Fitting a nanobody to N-(5'-phosphoribosyl)anthranilate isomerase

A surface that mixes nonpolar side chains with charges and exposed backbone poses a chemical problem: a binder must cover the nonpolar parts while compensating any polar group that it cuts off from water. The site considered here, on a Bacillaceae N-(5'-phosphoribosyl)anthranilate isomerase, was of this kind, bringing together the N-terminal segment, neighboring loops and the C-terminal helix. All structures and changes in binding described below were computed, not measured.

Target sequence: MVLPKLKYCGIRNECDLKLVSHSLNQYVGFIFAESKRKVSPLDVRKWLEQVKMSNKKLVAVFVNPSLDEIKEAFKEVHFDVIQFHGNESVDFIKKVKALYSTEVWKALHHHSQTLNEMDVYKEIVDGYVIDSRTKNEWGGTGKSFDWNAVPAYIEFSTSHQKACFIAGGVNKDNILRLIDLKPDGIDLSSGIEENEQKAAHKIEELEERVLQHVKLS

Starting nanobody sequence: QVQLVESGGGLVQAGASLRLSCAASGSSLLDNIILYGWYRQAPGKQRELVAAISSTGRWTNYADSVKGRFTISRDRAKNMVYLQMNSLKPEDTAVYYCNFYYYGDDGSADSWGQGTQVTVSS

Folding the sequences together gives this model.
């Protein structure tokens, strides 16, 4: 059984950080773009002074940042990965990689042109984060995730020696189906939250399902 | 890669106890462990899971045949995993194998020990 790596994203306070520091995830994500999960680099530094992260990698998530915004974040915290979730150009990403030796991931939404967009970034990024939810799955429409396309994203990424993470509404009830598709990683945010913060019991339930699947399958 | 050595097996009477130990060495990959496990294989049978514990220590799983009698534990600082086997029965007779499941450079991987024999006589 090949188990995808786990990324727990949208850490917004010290309590969240402490929870995920003691959990199975390999990656911890901080969002520096406008969202309900936005944090400041200074606050992240302060939390990291109080919480040991062991062997976990730190991911800085941006949406169309300026170079100064990236420099400001790195002044406070050394990140292992920069994740770009906007319309950042290849040339901009090249500038960032010239300044920092971190991994760079490009986040993309799932739609009919996603493979073409992956092709645009393939020579400069180290990996992709594909949000597998379609627009029709948001806003409580009741539509299922279209994971039928996920194998194509994994095949593209593998053939170009890039990591492929899958995101979008992943939780304890659906993660095993995604694990069986064998992405390099799985990105979780709201699926491990309750009342707008990370919830210990949701993390425990998710991790129990994963571990039991690995040992019993 | 990760090297595992089991110890603590032997011949005992039904109802006795044994404690198996597994020592891991030889790699920085010991920091990337997901799951520790004990498996066993009786002659002519397939290898079966006996007990597992997560690297965090918070999740455990036991085969139905050993629940209440066997306890898995680990010492992360020493890279050790243990199996306390109480109230042993002849049907527990098997070679017991330690397993570490971890993230390697090319995804998740397993390492196995060479096994330690446990024989329970009536």
């Amino acid at each position: 059984m090949v188990l995808p790596k786990l990324k727990y994203c949208g850490i917004r306070n010290e309590c969240d950080l402490k929870l995920v520091s003691h959990s199975l995830n390999q990656y911890v994500g901080f969002i520096f773009a406008e969202s309900k999960r936005k944090v400041s680099p200074l606050d992240v530094r302060k939390w990291l002074e109080q919480v040991k992260m062991s062997n976990k990698k730190l991911v800085a998530v941006f949406v169309n940042p300026s170079l100064d915004e990236i420099k400001e974040a790195f002044k406070e915290v050394h990140f292992d990965v920069i994740q770009f979730h906007g319309n950042e150009s290849v040339d901009f990403i090249k500038k960032v990689k010239a300044l920092y030796s971190t991994e760079v991931w490009k986040a993309l939404h799932h739609h009919s042109q996603t493979l073409n967009e992956m092709d645009v970034y393939k020579e400069i990024v180290d990996g992709y984060v594909i949000d597998s939810r379609t627009k029709n799955e948001w806003g409580g429409t009741g539509k299922s995730f279209d994971w039928n396309a996920v194998p194509a994203y994994i095949e593209f990424s593998t053939s170009h020696q890039k990591a492929c993470f899958i995101a979008g509404g992943v939780n304890k009830d659906n993660i095993l189906r995604l694990i069986d598709l064998k992405p390099d990683g799985i990105d979780l945010s709201s699926g491990i939250e309750e009342n707008e913060q990370k919830a210990a019991h949701k993390i425990e339930e998710l991790e129990e399902r994963v571990l039991q699947h690995v040992k019993l399958s | 890669q990760v090297q595992l050595v089991e110890s603590g097996g032997g011949l005992v009477q039904a109802g006795a106890s044994l404690r198996l130990s597994c020592a891991a060495s030889g790699s920085s990959l010991l920091d990337n462990i997901i799951l520790y496990g004990w498996y066993r294989q009786a002659p002519g049978k397939q290898r079966e899971l006996v007990a597992a514990i997560s690297s965090t220590g918070r999740w455990t799983n036991y085969a139905d045949s050993v629940k209440g009698r066997f306890t898995i534990s680990r010492d992360r600082a020493k890279n050790m995993v243990y199996l306390q086997m109480n109230s042993l029965k002849p049907e527990d007779t098997a070679v017991y194998y330690c397993n570490f499941y971890y993230y390697g450079d090319d995804g998740s991987a397993d390492s196995w020990g060479q096994g330690t024999q446990v024989t329970v006589s009536s």

Residues were numbered sequentially along each chain, without an antibody numbering scheme. Each design was made from, and compared with, the best one so far, called the current lead.

With L35E in CDR1 and Y101F in CDR3, the nanobody was predicted to grip the target less well than the starting design. Binder L35 had rested against target L211 and K215, while binder Y101 had touched target L3 and V214 and hydrogen-bonded to the backbone of M1 and L3. The variant could not be placed reliably. A charge on a nonpolar patch and a missing hydroxyl were both plausible causes, and neither mutation was kept.

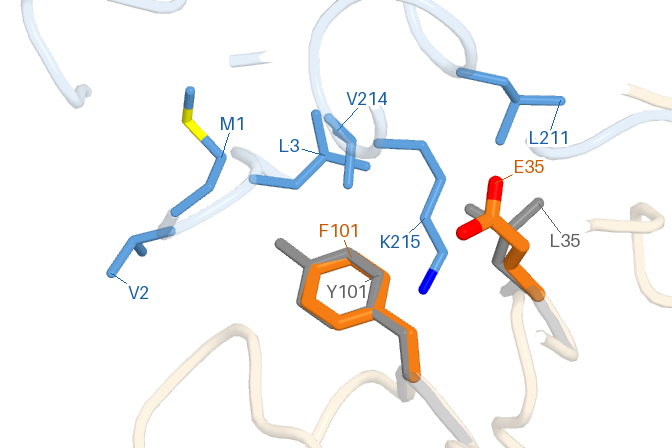
L35E and Y101F are laid onto the earlier pose near target M1, L3, L211, V214 and K215, with old side chains gray, new ones orange and target residues blue. Only one of the repeated predictions is pictured each time, with dashes for its possible hydrogen bonds; the text goes by what most predictions agree on, which may be fewer bonds.

As for W59F in CDR2, the nanobody ended up with better predicted binding. The tryptophan had lain along the target helix at E208, L211 and Q212. Phenylalanine kept E208 and L211 but exchanged Q212 for L216, which binder L35 and A52 now also reached. The smaller ring may have let nonpolar groups gather around that leucine, although binder L35 left target L211 and binder Y101 left target V214. This design became the current lead.

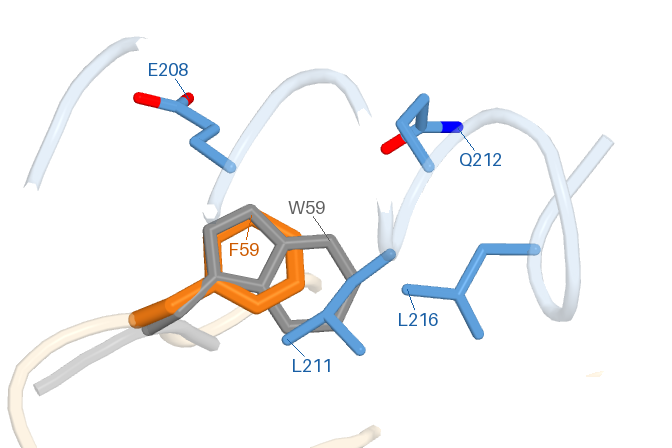
W59F is shown with target E208, L211, Q212 and L216.

The computed effect of F59N together with N99W in CDR3 was strongly unfavorable. Of the phenyl ring's partners on the target, asparagine retained only L211. Binder N99 had hydrogen-bonded to target K215, whereas tryptophan merely grazed target V214. Either the reduced helix coverage or the lost bond could have been responsible, and both mutations were discarded.

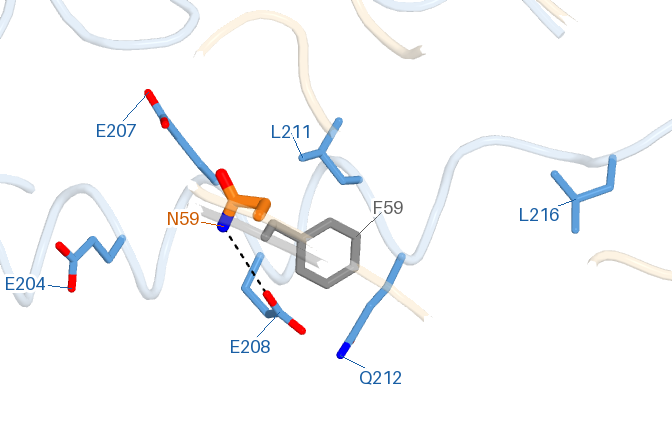
F59N is shown with target E208, L211, Q212 and L216.

For R58T in CDR2, the prediction was a loss in affinity. In the current lead, the arginine lay against target H22 and hydrogen-bonded to its backbone and to S23. Threonine touched only target E204. A short, neutral side chain seemed poorly suited to a position between a polar loop and an acidic stretch of helix, and arginine stayed.

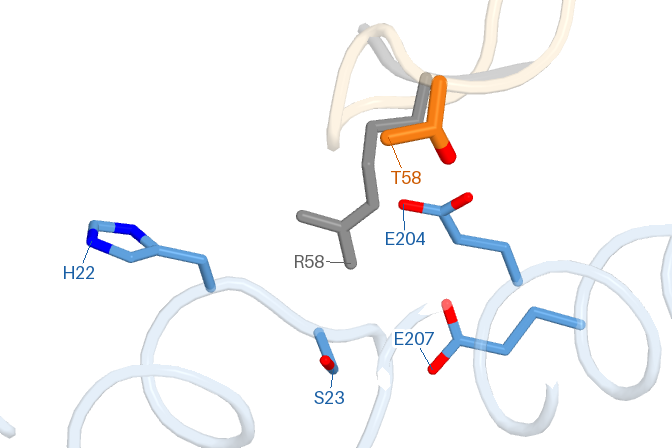
R58T is shown with target H22, S23, E204 and E207.

Swapping in R58K and the CDR3 mutation S108T gave a stronger predicted binder. Lysine preserved the interactions with target H22 but not the bond to S23. Threonine kept the serine's hydrogen bond to the backbone of target L3, added one to the backbone of M1, and pressed against L3, presumably helped by its extra methyl group. Their contributions could not be separated, and both entered the current lead.

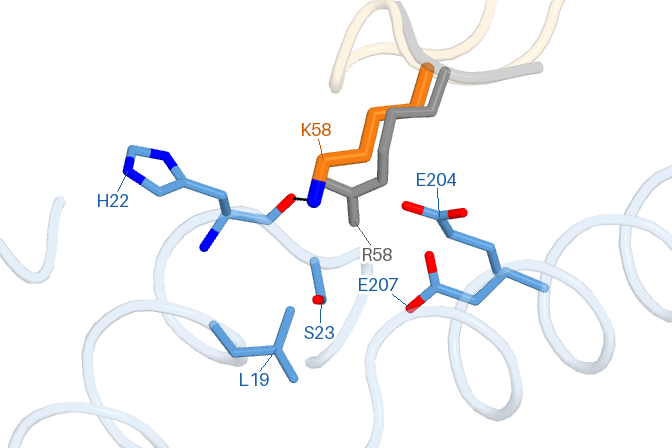
R58K is shown with target H22, S23, E204 and E207.

In silico, the affinity of the CDR1 variant carrying D31T and I34M declined sharply relative to the current lead. Binder residue 31 went from touching target N55 to hydrogen-bonding with it, and methionine added target L24 to the isoleucine's contact with L3. These apparent gains did not explain the result, though elsewhere binder K58 lost its bond to target H22 and binder T56 left target L24. The pair was dropped.

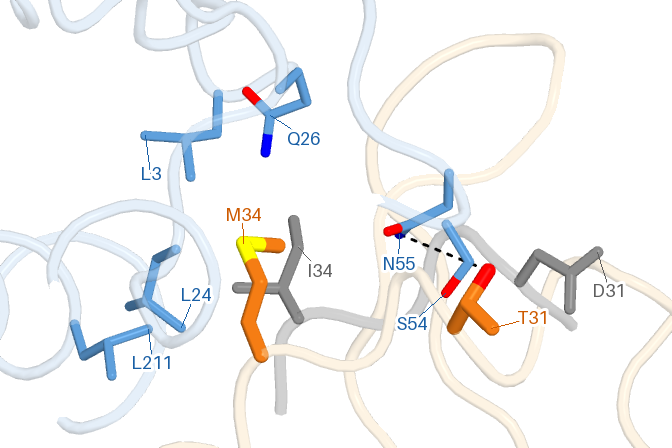
D31T and I34M are shown with target L3, L24 and N55.

With N61E in CDR2, the nanobody was expected to hold the target far more weakly. Both side chains lay against target L216, and no contact was lost elsewhere. The likely cost was the new negative charge, since a carboxylate is harder than an amide to strip of water beside a leucine. Asparagine was retained.

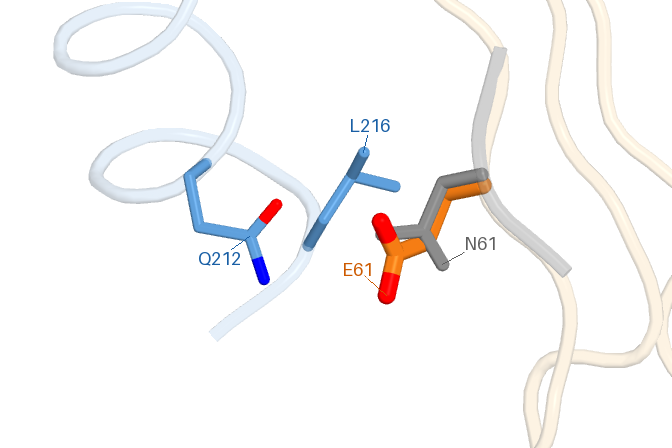
N61E is shown with target Q212 and L216.

As for Y101D, modelled binding ended up much worse. The tyrosine had bridged the two ends of the target chain, bonding to the backbone of M1 and L3 while contacting L3, V214 and K215. No dependable structure emerged for the variant complex, but aspartate was probably too short and too polar for that role. The current lead stood.

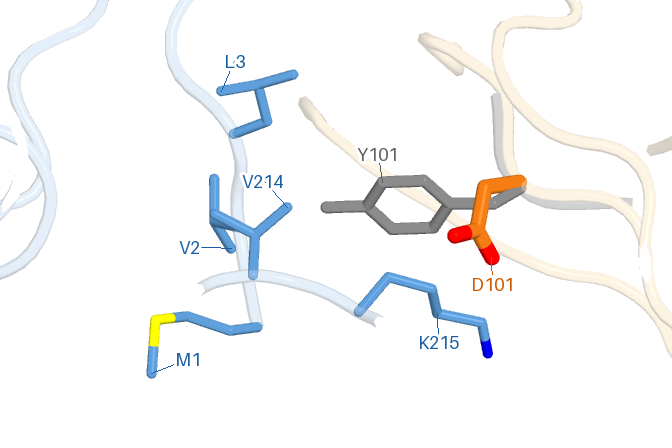
Y101D is laid onto the earlier pose beside target M1, L3, V214 and K215.

Combining S54V in CDR2 with Y103P in CDR3 had a very unfavorable predicted effect. Binder S54 had only brushed target L211, but binder Y103 had covered target L3, P4, K5 and Q26, with hydrogen bonds to Q26 and the P4 backbone. The variant's placement was uncertain. Proline removed the aromatic ring and could have bent the loop, although crowding by valine could not be excluded. Neither was carried forward.

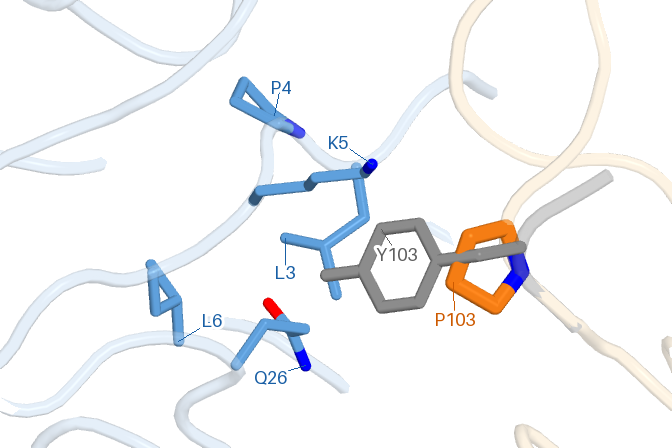
Y103P is laid onto the earlier pose beside target L3, P4, K5 and Q26.

For L29D and I34L in CDR1, the calculation pointed to a gain in affinity. Binder residue 29 had no persistent target contact before or after, while leucine at 34 reached target L24 as well as L3. Binder K58 shifted from target H22 toward E204, and binder N61 gained a hydrogen bond to target Q212. The methionine design had shown much the same changes, so contacts alone did not explain the gain; leucine's shape or an indirect effect of the aspartate may have mattered. Both mutations joined the current lead.

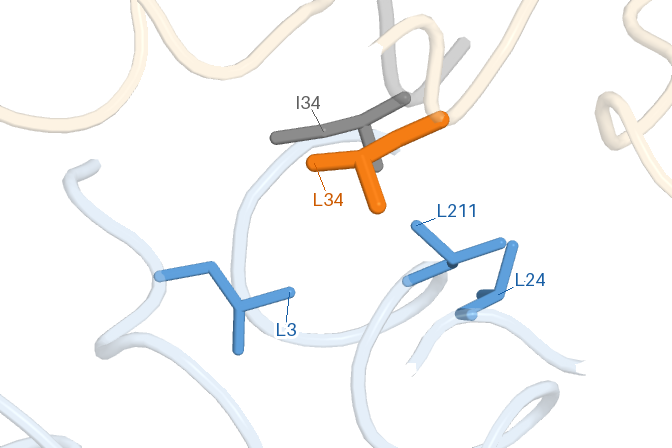
I34L is shown with target L3, L24 and L211.

Introducing L34I and Y103N produced a far weaker binder in the model. The restored isoleucine touched target L24 but not L3. Asparagine kept target K5 and Q26, including the bond to Q26, yet lost L3 and P4, including the backbone bond. Uncovering target L3 from both positions was a plausible cause, and the design was set aside.

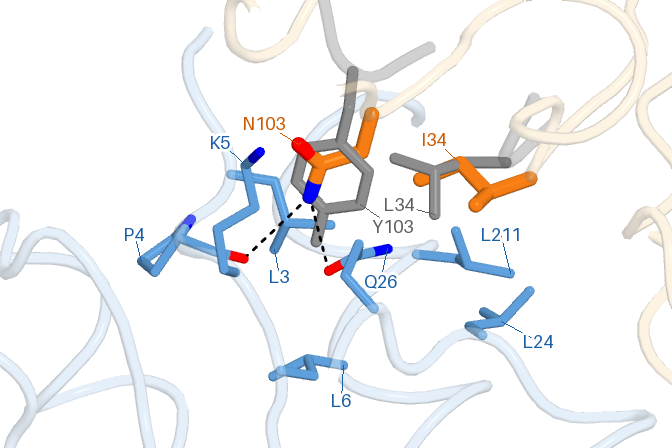
L34I and Y103N are shown with target L3, P4, K5, L24 and Q26.

The computed affinity of the K58R and Y103F variant fell well below that of the current lead. Arginine kept the lysine's salt bridge to target E204 and added bonds to target S23 and the H22 backbone. Phenylalanine still touched target L3, K5 and Q26, but lost P4 and the tyrosine's hydrogen bonds. This suggested that the hydroxyl mattered, although the paired mutations could not establish it. Neither was kept.

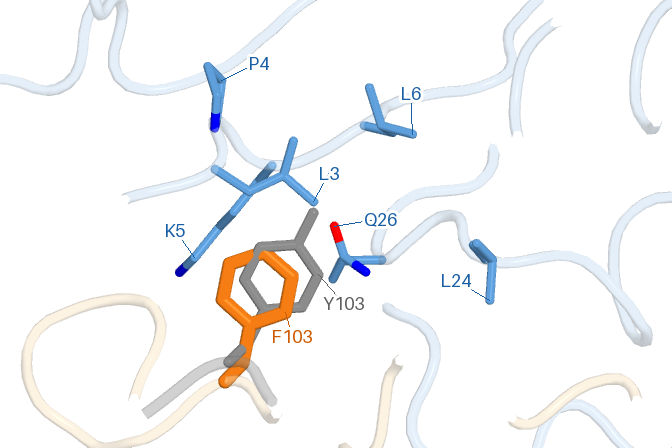
Y103F is shown with target L3, P4, K5 and Q26.

With Y101M, the predicted grip on the target was much poorer. Methionine retained target V214 but lost K215 and the backbone bonds to M1 and L3. Binder L35, L49 and A52 also parted from target L216. A flexible nonpolar chain apparently could not replace a rigid ring with a polar tip, so tyrosine remained.

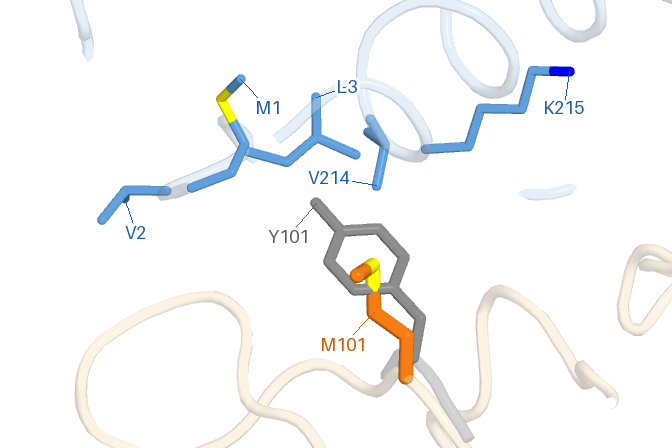
Y101M is shown with target M1, L3, V214 and K215.

As for N32S in CDR1 with N61Q, the nanobody was predicted to bind about as well as before. Serine gave up the hydrogen bond to target N55, while glutamine preserved the bond to target Q212 and the contact with L216. Unless the two effects cancelled, the N55 bond was dispensable, and the earlier trouble with glutamate lay in its charge rather than its length. The current lead was unchanged.

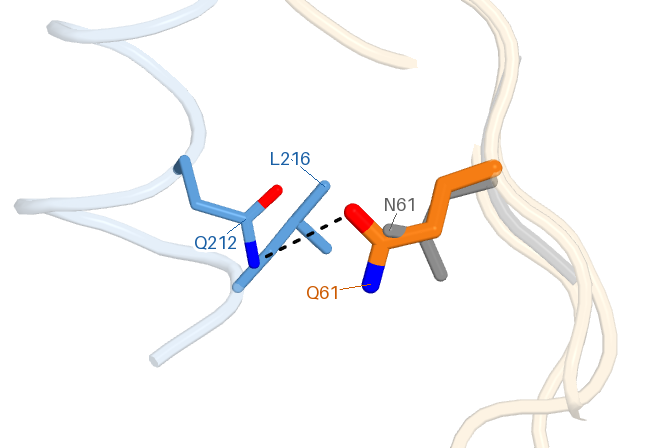
N61Q is shown with target Q212 and L216.

The modelled effect of L35T with S55R in CDR2 was highly unfavorable. Binder L35 had nestled against target L211, K215 and L216, whereas binder S55 had scarcely reached target L24. Without a trustworthy pose for the variant, lost nonpolar contact from threonine and crowding by arginine both remained conjectures. The pair was rejected.

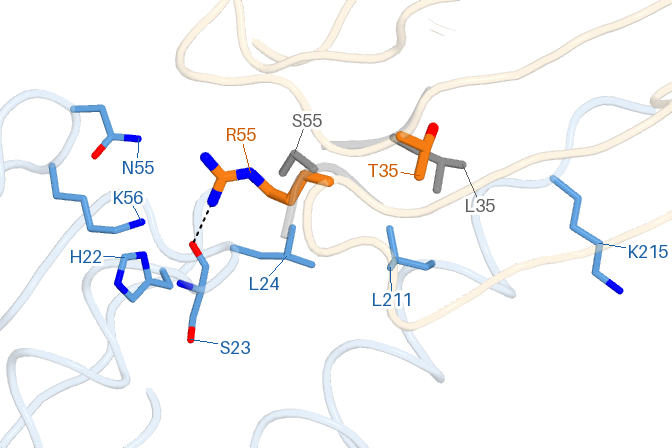
L35T and S55R are shown with target S23, L24, L211 and K215.

For F59Y and Y101F, the prediction was a large loss in affinity. The new tyrosine kept target E208, L211 and L216 and added a hydrogen bond to Q212. The new phenylalanine kept target V214 and K215 but no longer bonded to the backbone of M1 and L3. Losing those bonds was a cause consistent with the other replacements of binder Y101, though the added hydroxyl at 59 might also have carried a cost. Neither mutation was adopted.

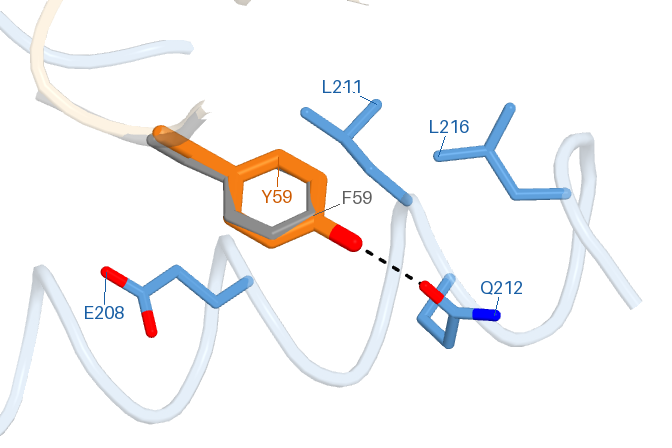
F59Y is shown with target E208, L211, Q212 and L216.

Swapping G107T and T108I into CDR3 left a much weaker predicted binder. The glycine had lightly touched target V2, and the threonine had contacted target L3 and bonded to its backbone. The variant had no well-defined binding position. Replacing glycine may have strained the loop, and isoleucine lacked a hydroxyl, but neither explanation was isolated. Both mutations were discarded.

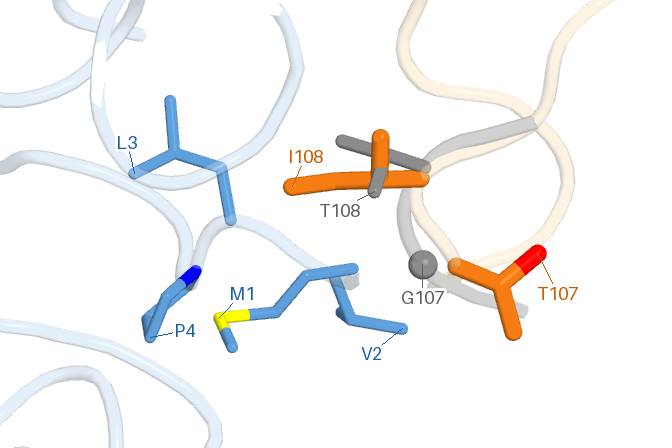
G107T and T108I are laid onto the earlier pose beside target M1, V2, L3 and P4.

The best design overall therefore carried L29D, I34L, R58K, W59F and S108T. It was predicted to bind far better than the starting nanobody, and its interface was modelled with confidence.

Final nanobody sequence: QVQLVESGGGLVQAGASLRLSCAASGSSDLDNILLYGWYRQAPGKQRELVAAISSTGKFTNYADSVKGRFTISRDRAKNMVYLQMNSLKPEDTAVYYCNFYYYGDDGTADSWGQGTQVTVSS

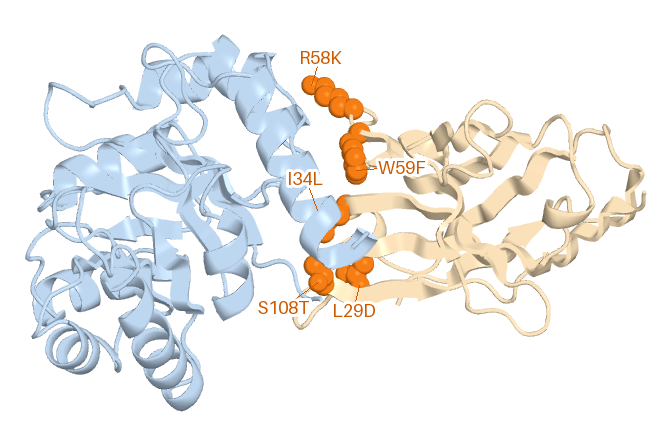
The final complex is shown with the target pale blue, the binder pale orange and the side chains that differ from the start as orange spheres.

Taken together, the predictions favored a binder that surrounded target L3 with nonpolar surface while hydrogen-bonding to the nearby backbone. Binder Y101 and Y103 did both jobs in the starting design, and every design that replaced either fared worse, although only Y101 was changed alone. Binder L34 and T108 completed this patch, each having arrived with a second mutation. Along the target helix, the predictions preferred phenylalanine to tryptophan at binder position 59, which joined binder L35 over target L211 and L216. At the polar margins they favored a long basic side chain at binder 58, near target E204, and a neutral amide at binder 61, with binder N99 and D110 engaging target K215. They argued against acidic residues at binder 61 or 101 and, less directly, against removing the hydroxyls at 101 and 103, placing small polar or acidic residues on the helix's leucines, or adding bulk at binder 99, 107 and 108.